The target is a HIT domain-containing protein.

Target sequence: MNDCIFCKIVKGEIPSAKVYEDEQCLAFLDIGPLSWGHTLIVPKKHYERITEMPADEVAALSSVIPKLAAAVIKATDAEGLNVLQNNGRVSGQAVPHLHVHLIPRHAGDGLGYRWNAKSYPKGEMDRYHKKILGALG

Starting minibinder sequence: GISKEEVFSRIATETPEEIKEYFEENGVKDREELEELLLELMREAAKEGDWDAYRKLIKLYQYFFQ

Predicted complex (target, then binder):
């Protein structure tokens, strides 16, 4: 909490290149961008993962995405945009404070998901379908 | 103590472990003093528009406090 870099940015203890602020969230430029204009949106309260964040607060955070995304696309002449939220170090979350990436995309930029689609072996799709339904309760 | 200019020079080329040794050799052992120094350097880097130094200082902060 007090040692979290994003919390310090939210509190104004260290500066950022801010682009948006309201009572619940702050948006600022990523200083190690994947492409120019790469922007972060963070909740002002410290949550590490989306599974820990109350649904109404997720909704408030998400509500600013369309306007910020449009501004980022316009400013960068982006051909596309990723809206990406990573949970856990394995998924690429380097700072343990929830943040949404807005990443401008251009043809041939070398970024992206490696979409190595798989096919389920017989019966495995049904098995995972049931497992997820069971975890939901 | 610690020279801000020396820290800026060292973060360009040294690992956090090497910089930690520099701090210890120059008497910075108080956690609060170290934190205040790093935050001040981050503010200075941002004020000068040196976002590369700012990013390196954040990594150094995370090394010590995270």
């Amino acid at each position: 909490m007090n040692d979290c870099i994003f919390c310090k940015i939210v509190k104004g203890e260290i500066p950022s290149a801010k682009v948006y602020e309201d009572e619940q969230c702050l948006a600022f430029l990523d200083i190690g961008p994947l492409s120019w204009g790469h922007t972060l949106i963070v909740p002002k309260k410290h949550y590490e993962r989306i599974t820990e964040m109350p649904a109404d607060e997720v909704a408030a955070l998400s509500s600013v995405i369309p306007k910020l995304a449009a501004a980022v696309i316009k400013a960068t002449d982006a051909e596309g945009l990723n809206v990406l939220q990573n949970n856990g170090r394995v998924s690429g979350q380097a700072v343990p404070h929830l943040h949404v990436h807005l990443i401008p995309r251009h043809a041939g930029d070398g970024l992206g998901y490696r979409w190595n689609a798989k096919s389920y072996p017989k019966g495995e799709m049904d098995r995972y379908h049931k497992k997820i339904l069971g975890a939901l309760g | 103590g610690i020279s801000k200019e020396e820290v800026f020079s060292r973060i360009a080329t040294e690992t956090p472990e090497e910089i930690k040794e520099y701090f210890e050799e120059n008497g910075v052992k108080d956690r609060e003093e170290l934190e205040e120094l790093l935050l001040e350097l981050m503010r200075e880097a941002a004020k000068e528009g040196d976002w590369d130094a700012y990013r390196k200082l954040i990594k150094l902060y995370q090394y010590f406090f995270q």

All structures and outcomes described here are model predictions, and none comes from an experiment.

The first variant carries Y61F in helix 4 of the binder, where the tyrosine rests against the target's D3, I5 and K8. Predicted binding is essentially unchanged, and the starting design remains the current lead. The phenylalanine keeps I5 and K8 but loses D3, which suggests that the hydroxyl adds little in this setting.

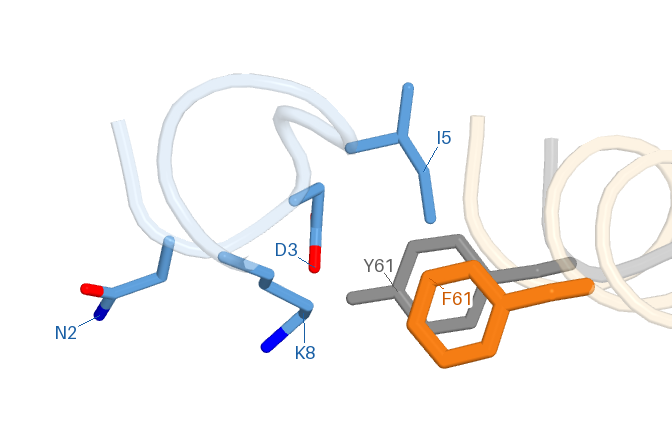
Y61F beside target N2, D3, I5 and K8, with the old side chain in gray, the new one in orange and target residues in blue. The close-ups each come from a single predicted structure, whose polar contacts are dashed; a bond that most other predictions lack is treated as absent in the text.

Y61W replaces the same tyrosine, next to target D3, I5 and K8, with a larger aromatic. The calculation favors this variant, which becomes the current lead. Tryptophan lies against target C4, I5 and K8, and its broader ring may cover more of their nonpolar surface.

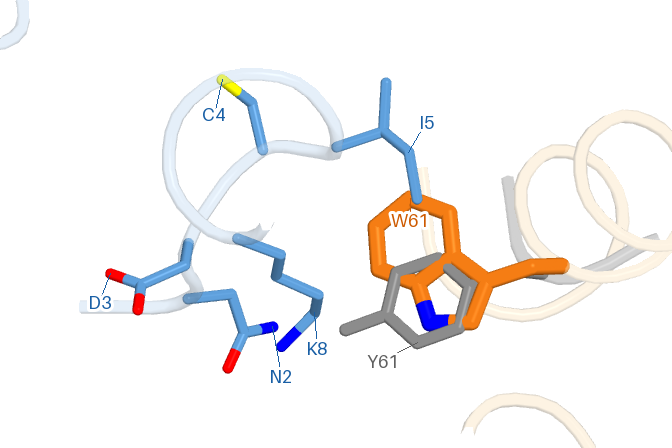
Y61W with target N2, D3, C4, I5 and K8.

The next variant combines E35Y, R43K and W51F. In helix 3, E35 forms a salt bridge with target K8 and R43 hydrogen-bonds to the backbone of target E13, while W51 in helix 4 touches target S16. Predicted binding is far weaker, and the mutations are dropped. The binder cannot be placed reliably, so its new contacts are unknown. Disturbing two polar links at once is a plausible cause, but no single mutation can be blamed.

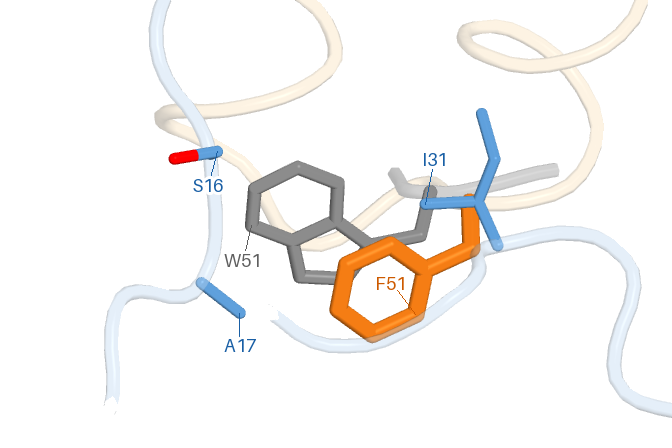
W51F near target S16, A17 and I31, with the variant laid onto the earlier design's pose.

E35Q, M42F and W61Y are made together. E35 pairs with target K8, M42 in helix 3 lies against target I5 and I14, and W61 covers target C4, I5 and K8. This variant is predicted to bind better and takes over as the current lead.

Q35 now hydrogen-bonds to target D3, F42 rests on target I14, and the restored Y61 touches D3 and I5 while hydrogen-bonding to the D3 backbone. Elsewhere, binder R31 regains a salt bridge with D3, binder Y54 reaches I14, binder W51 trades target S16 for I31, and binder Q66 loses target P96. The polar network around D3 may explain the gain, although the three mutations cannot be credited separately.

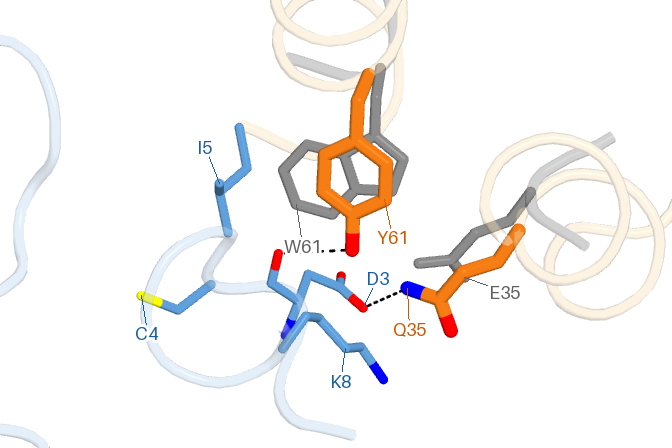
W61Y and E35Q with target D3, C4, I5 and K8.

Q66L changes the binder's terminal loop residue, which only grazes target D3, C4, I5, V95 and P96. The variant is expected to be a weaker binder, so glutamine stays. Leucine does settle against P96, and the contacts leave the decline unexplained.

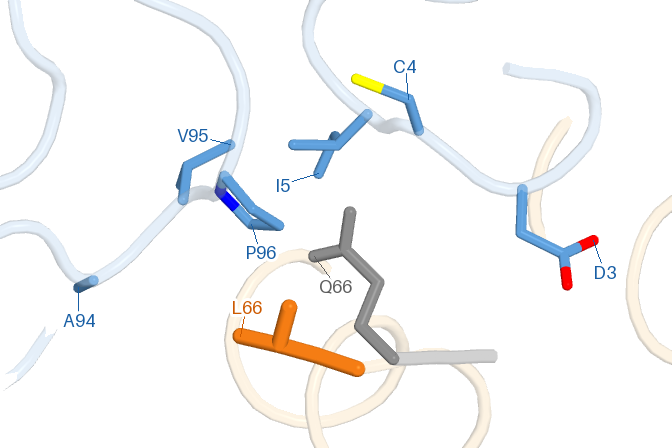
Q66L among target D3, C4, I5, A94, V95 and P96.

In helix 4, Q62K puts a positive charge at a position that touches target I5. The mutation is predicted to be tolerated, but brings no gain and is not kept. Lysine leaves I5 and only brushes target A94 and V95, so the original contact probably matters little.

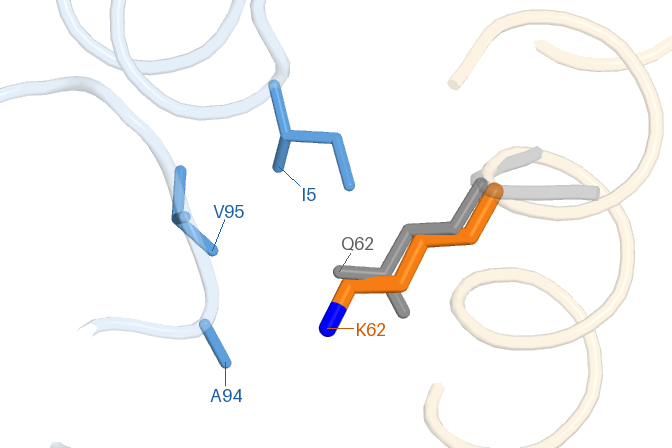
Q62K near target I5, A94 and V95.

I58Q swaps a hydrophobic residue in helix 4, also lying against target I5, for a polar one. Predicted binding stays about the same, and the current lead stands. Glutamine still touches I5, perhaps because its methylene groups can supply the modest contact that isoleucine makes.

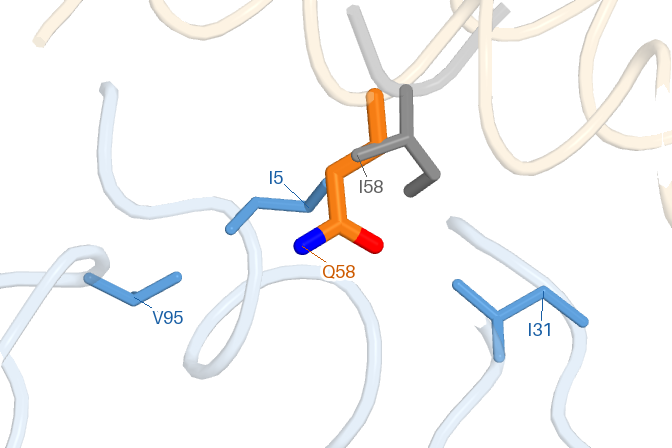
I58Q with target I5, I31 and V95.

Y61F returns in a new background, where the tyrosine touches target D3 and I5 and hydrogen-bonds to the D3 backbone. This time the calculation disfavors it, and tyrosine is retained. Phenylalanine contacts target D3, I5 and K8, and binder Q35 gains a hydrogen bond to K8, but the backbone bond is gone. The starting design has no such bond to lose, which likely explains why the same mutation is neutral there. The value of a hydroxyl depends on whether it has a partner.

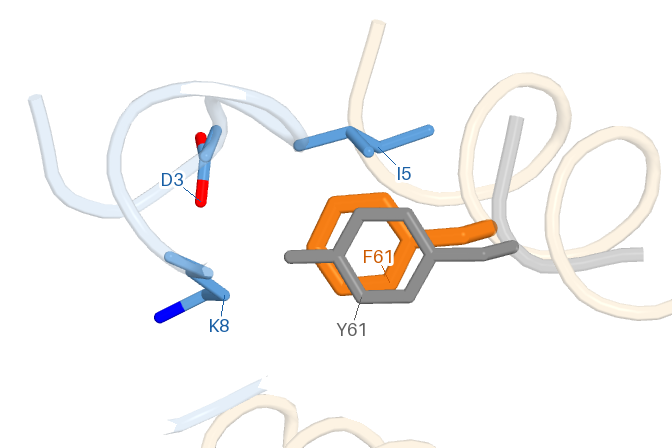
Y61F with target D3, I5 and K8.

Another variant brings together W51V, Y61V and Q66H. W51 leans on target I31, Y61 engages target D3 and I5, and Q66 lies loosely near target P96 and its surroundings. The combination is predicted to be severely damaging and is discarded. No dependable binding arrangement emerges. Shrinking two aromatics to valine probably removes much of their packing, along with the tyrosine's hydrogen bond, though each mutation's share is unknown.

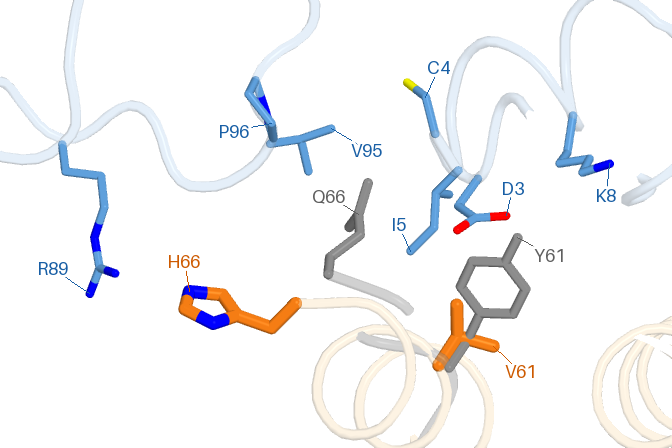
Y61V and Q66H near target D3, I5, K8, V95 and P96, with the variant laid onto the earlier design's pose.

F65L alters a ring near the end of helix 4 that sits against target D3. Predicted binding is weaker, and F65 stays. Leucine hardly reaches D3, suggesting that the larger ring is useful for covering this part of the target.

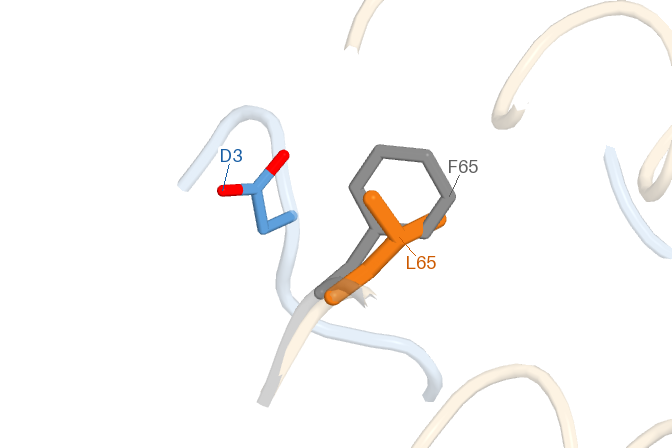
F65L beside target D3.

Y54L replaces a helix 4 tyrosine that contacts target I14, P15 and I31 and hydrogen-bonds to the P15 backbone. The variant is predicted to bind far worse and is set aside. Leucine keeps P15 and I31 but loses both I14 and the hydrogen bond. Its neighbors shift too: binder W51 picks up target S16 and A17, and binder I58 picks up I14, while binder L39 loses I14 and binder R43 loses P15. The tyrosine seems to help position both helices by combining a broad ring with a directional bond.

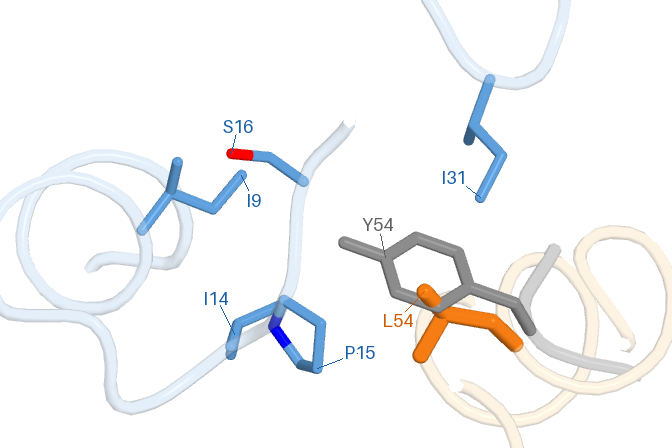
Y54L with target I9, I14, P15, S16 and I31.

F42A, Y61Q and F65Y change three aromatics at once. F42 touches target I14, Y61 engages target D3 and I5, and F65 also meets D3. The calculation strongly disfavors the set, leaving the current lead in place. The model finds no trustworthy placement for this binder. Losing the rings at 42 and 61 could leave gaps over the target's isoleucines, but that cannot be separated from any effect of F65Y.

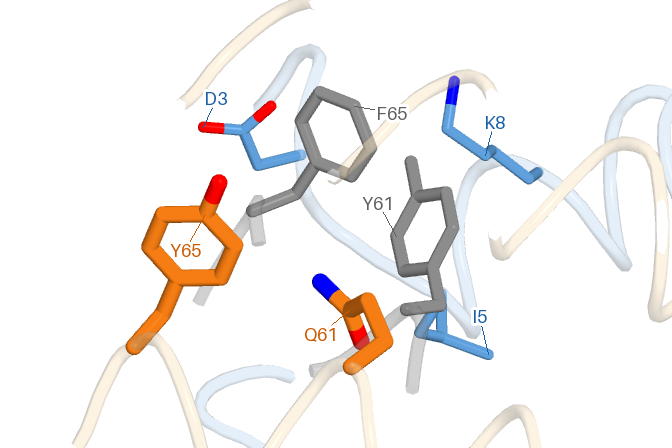
Y61Q and F65Y with target D3, I5 and K8.

R31Q, Q35N and Q66Y come next. In helix 3, R31 makes a salt bridge and Q35 a hydrogen bond to target D3, while Q66 skims the target around V95 and P96. The variant is expected to be a much weaker binder and is not carried forward. Its position on the target is too uncertain to show contacts. Removing the charge at 31 and shortening the amide at 35 may undo the network around D3, and the bulkier residue at 66 could also contribute.

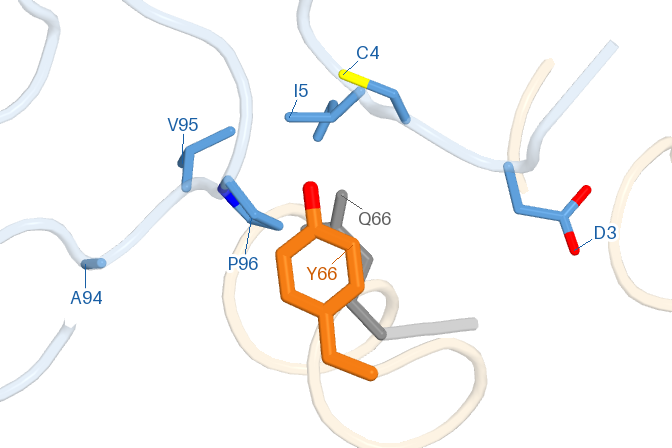
Q66Y among target D3, C4, I5, A94, V95 and P96.

I58F places an aromatic ring where isoleucine touches only target I5. The mutation is predicted to be advantageous, and this variant becomes the current lead. Phenylalanine keeps I5 and extends to target F6, I31 and V95. It appears to fill a hydrophobic recess that neither isoleucine nor glutamine occupies, which would explain why those two perform alike. A position that tolerates substitution can therefore still have room to improve.

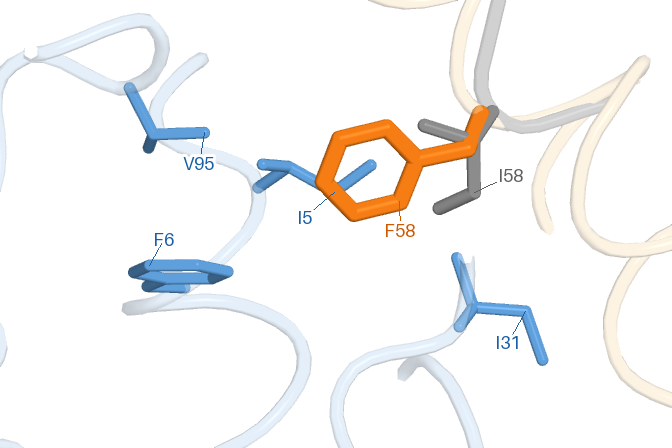
I58F with target I5, F6, I31 and V95.

L37I changes a helix 3 residue that has no consistent contact with the target. The variant is predicted to bind about equally well, and leucine is kept. Isoleucine also stays off the interface, and a new hydrogen bond between binder Q35 and target K8 brings no evident benefit.

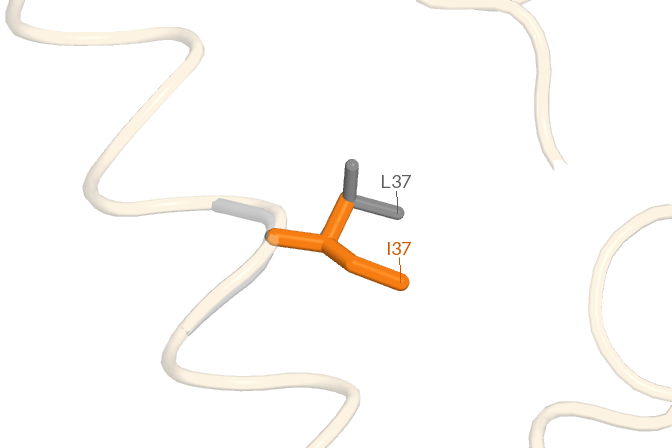
L37I, with no target residue close enough to be drawn.

L39I makes the same substitution at a helix 3 position that lies against target K8 and I14. The calculation shows no clear preference, so the current lead is unchanged. Isoleucine preserves both contacts, suggesting that either aliphatic shape suits I14 and the hydrocarbon stem of K8.

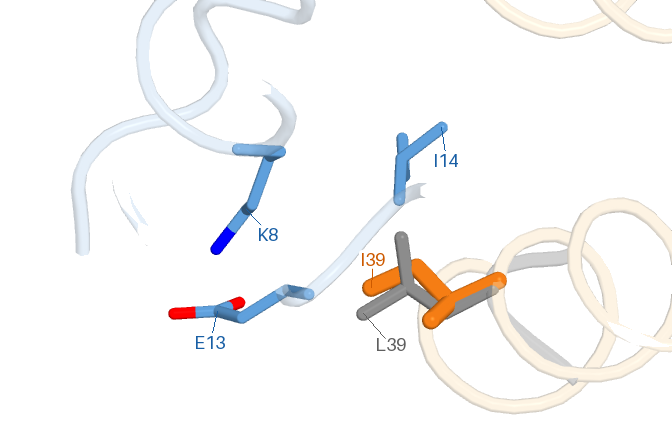
L39I with target K8, E13 and I14.

A46L enlarges a small helix 3 residue that sits against target P15. Predicted binding is far weaker, and alanine is retained. Leucine still touches P15, so the contacts alone do not account for the drop. One possibility is that the helix passes so close to the proline that extra bulk pushes it out of position.

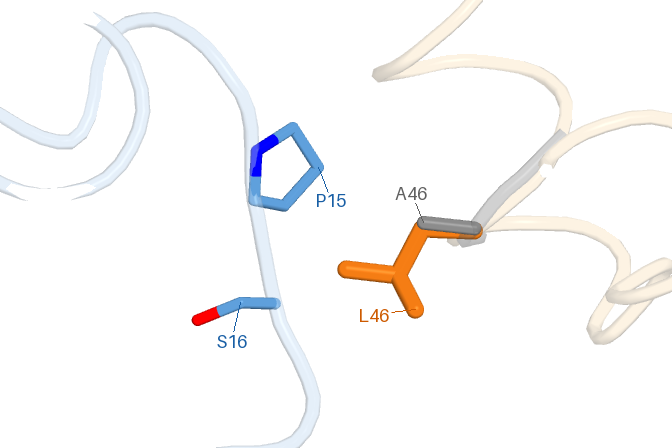
A46L beside target P15 and S16.

L39I is then combined with F42I and R55G. In the current lead, L39 touches target K8 and I14, F42 spans target I5 and I14, and R55 in helix 4 lies along target I31. The combination is predicted to be highly damaging and is dropped. I39 keeps its contacts, but I42 and G55 scarcely reach their partners, and binder W51 also loses I31. Since L39I alone is tolerated, the cause probably lies with F42I, R55G or both. Each reduces packing, and glycine may also destabilize the helix.

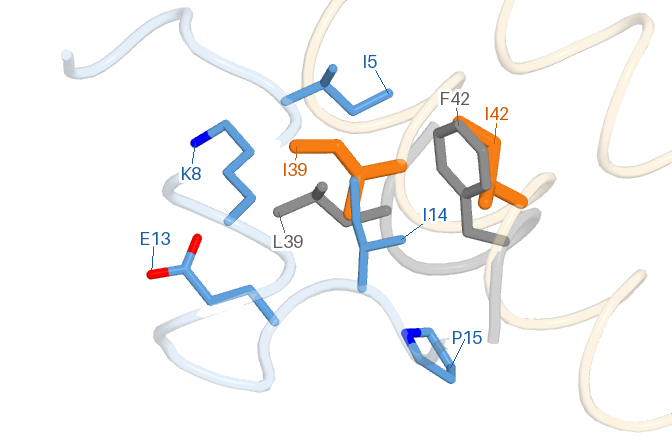
L39I and F42I with target I5, K8, E13, I14 and P15.

The best design overall is the one produced by I58F. It differs from the start by E35Q, M42F and I58F, with position 61 back at tyrosine. It is predicted to bind far better than the starting design, and its interface is modelled with confidence.

Final sequence: GISKEEVFSRIATETPEEIKEYFEENGVKDREELQELLLELFREAAKEGDWDAYRKLFKLYQYFFQ

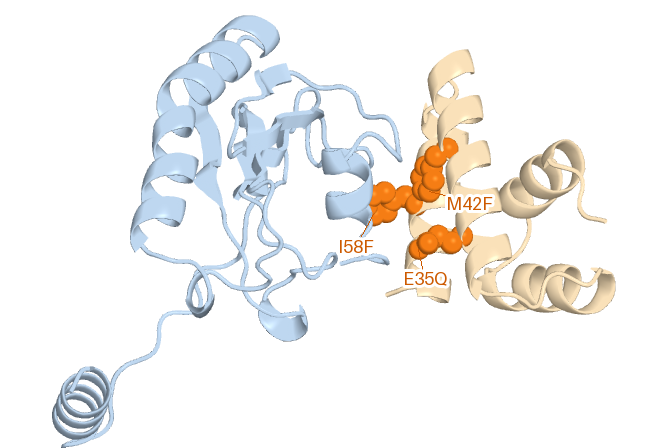
The final complex, with the target in pale blue, the binder in pale orange and the side chains that differ from the start as orange spheres.

Against this target, the predictions favor a binder whose helices 3 and 4 cover the hydrophobic surface formed by target I5, F6, I14, P15, I31 and V95. Binder F58 reaches across much of it, and Y54 combines ring packing with a hydrogen bond to the P15 backbone. Binder F42, W51 and R55 add to the cover, although they are tested only in combinations. Position 39 accepts leucine or isoleucine, whereas position 46 is best kept small.

The predictions also favor surrounding target D3 with a positive charge at binder position 31, a glutamine at 35, a hydrogen-bonding tyrosine at 61 and a phenylalanine at 65. At the edges, binder R43 and Q66 hydrogen-bond to the backbones of target E13 and A94, respectively, while positions 37 and 62 tolerate the substitutions tried. The changes to avoid, by these calculations, are added bulk at 46, leucine at 54, 65 or 66, removal of the Y61 hydroxyl once it has a partner, and stripping away several aromatic or polar contacts at once.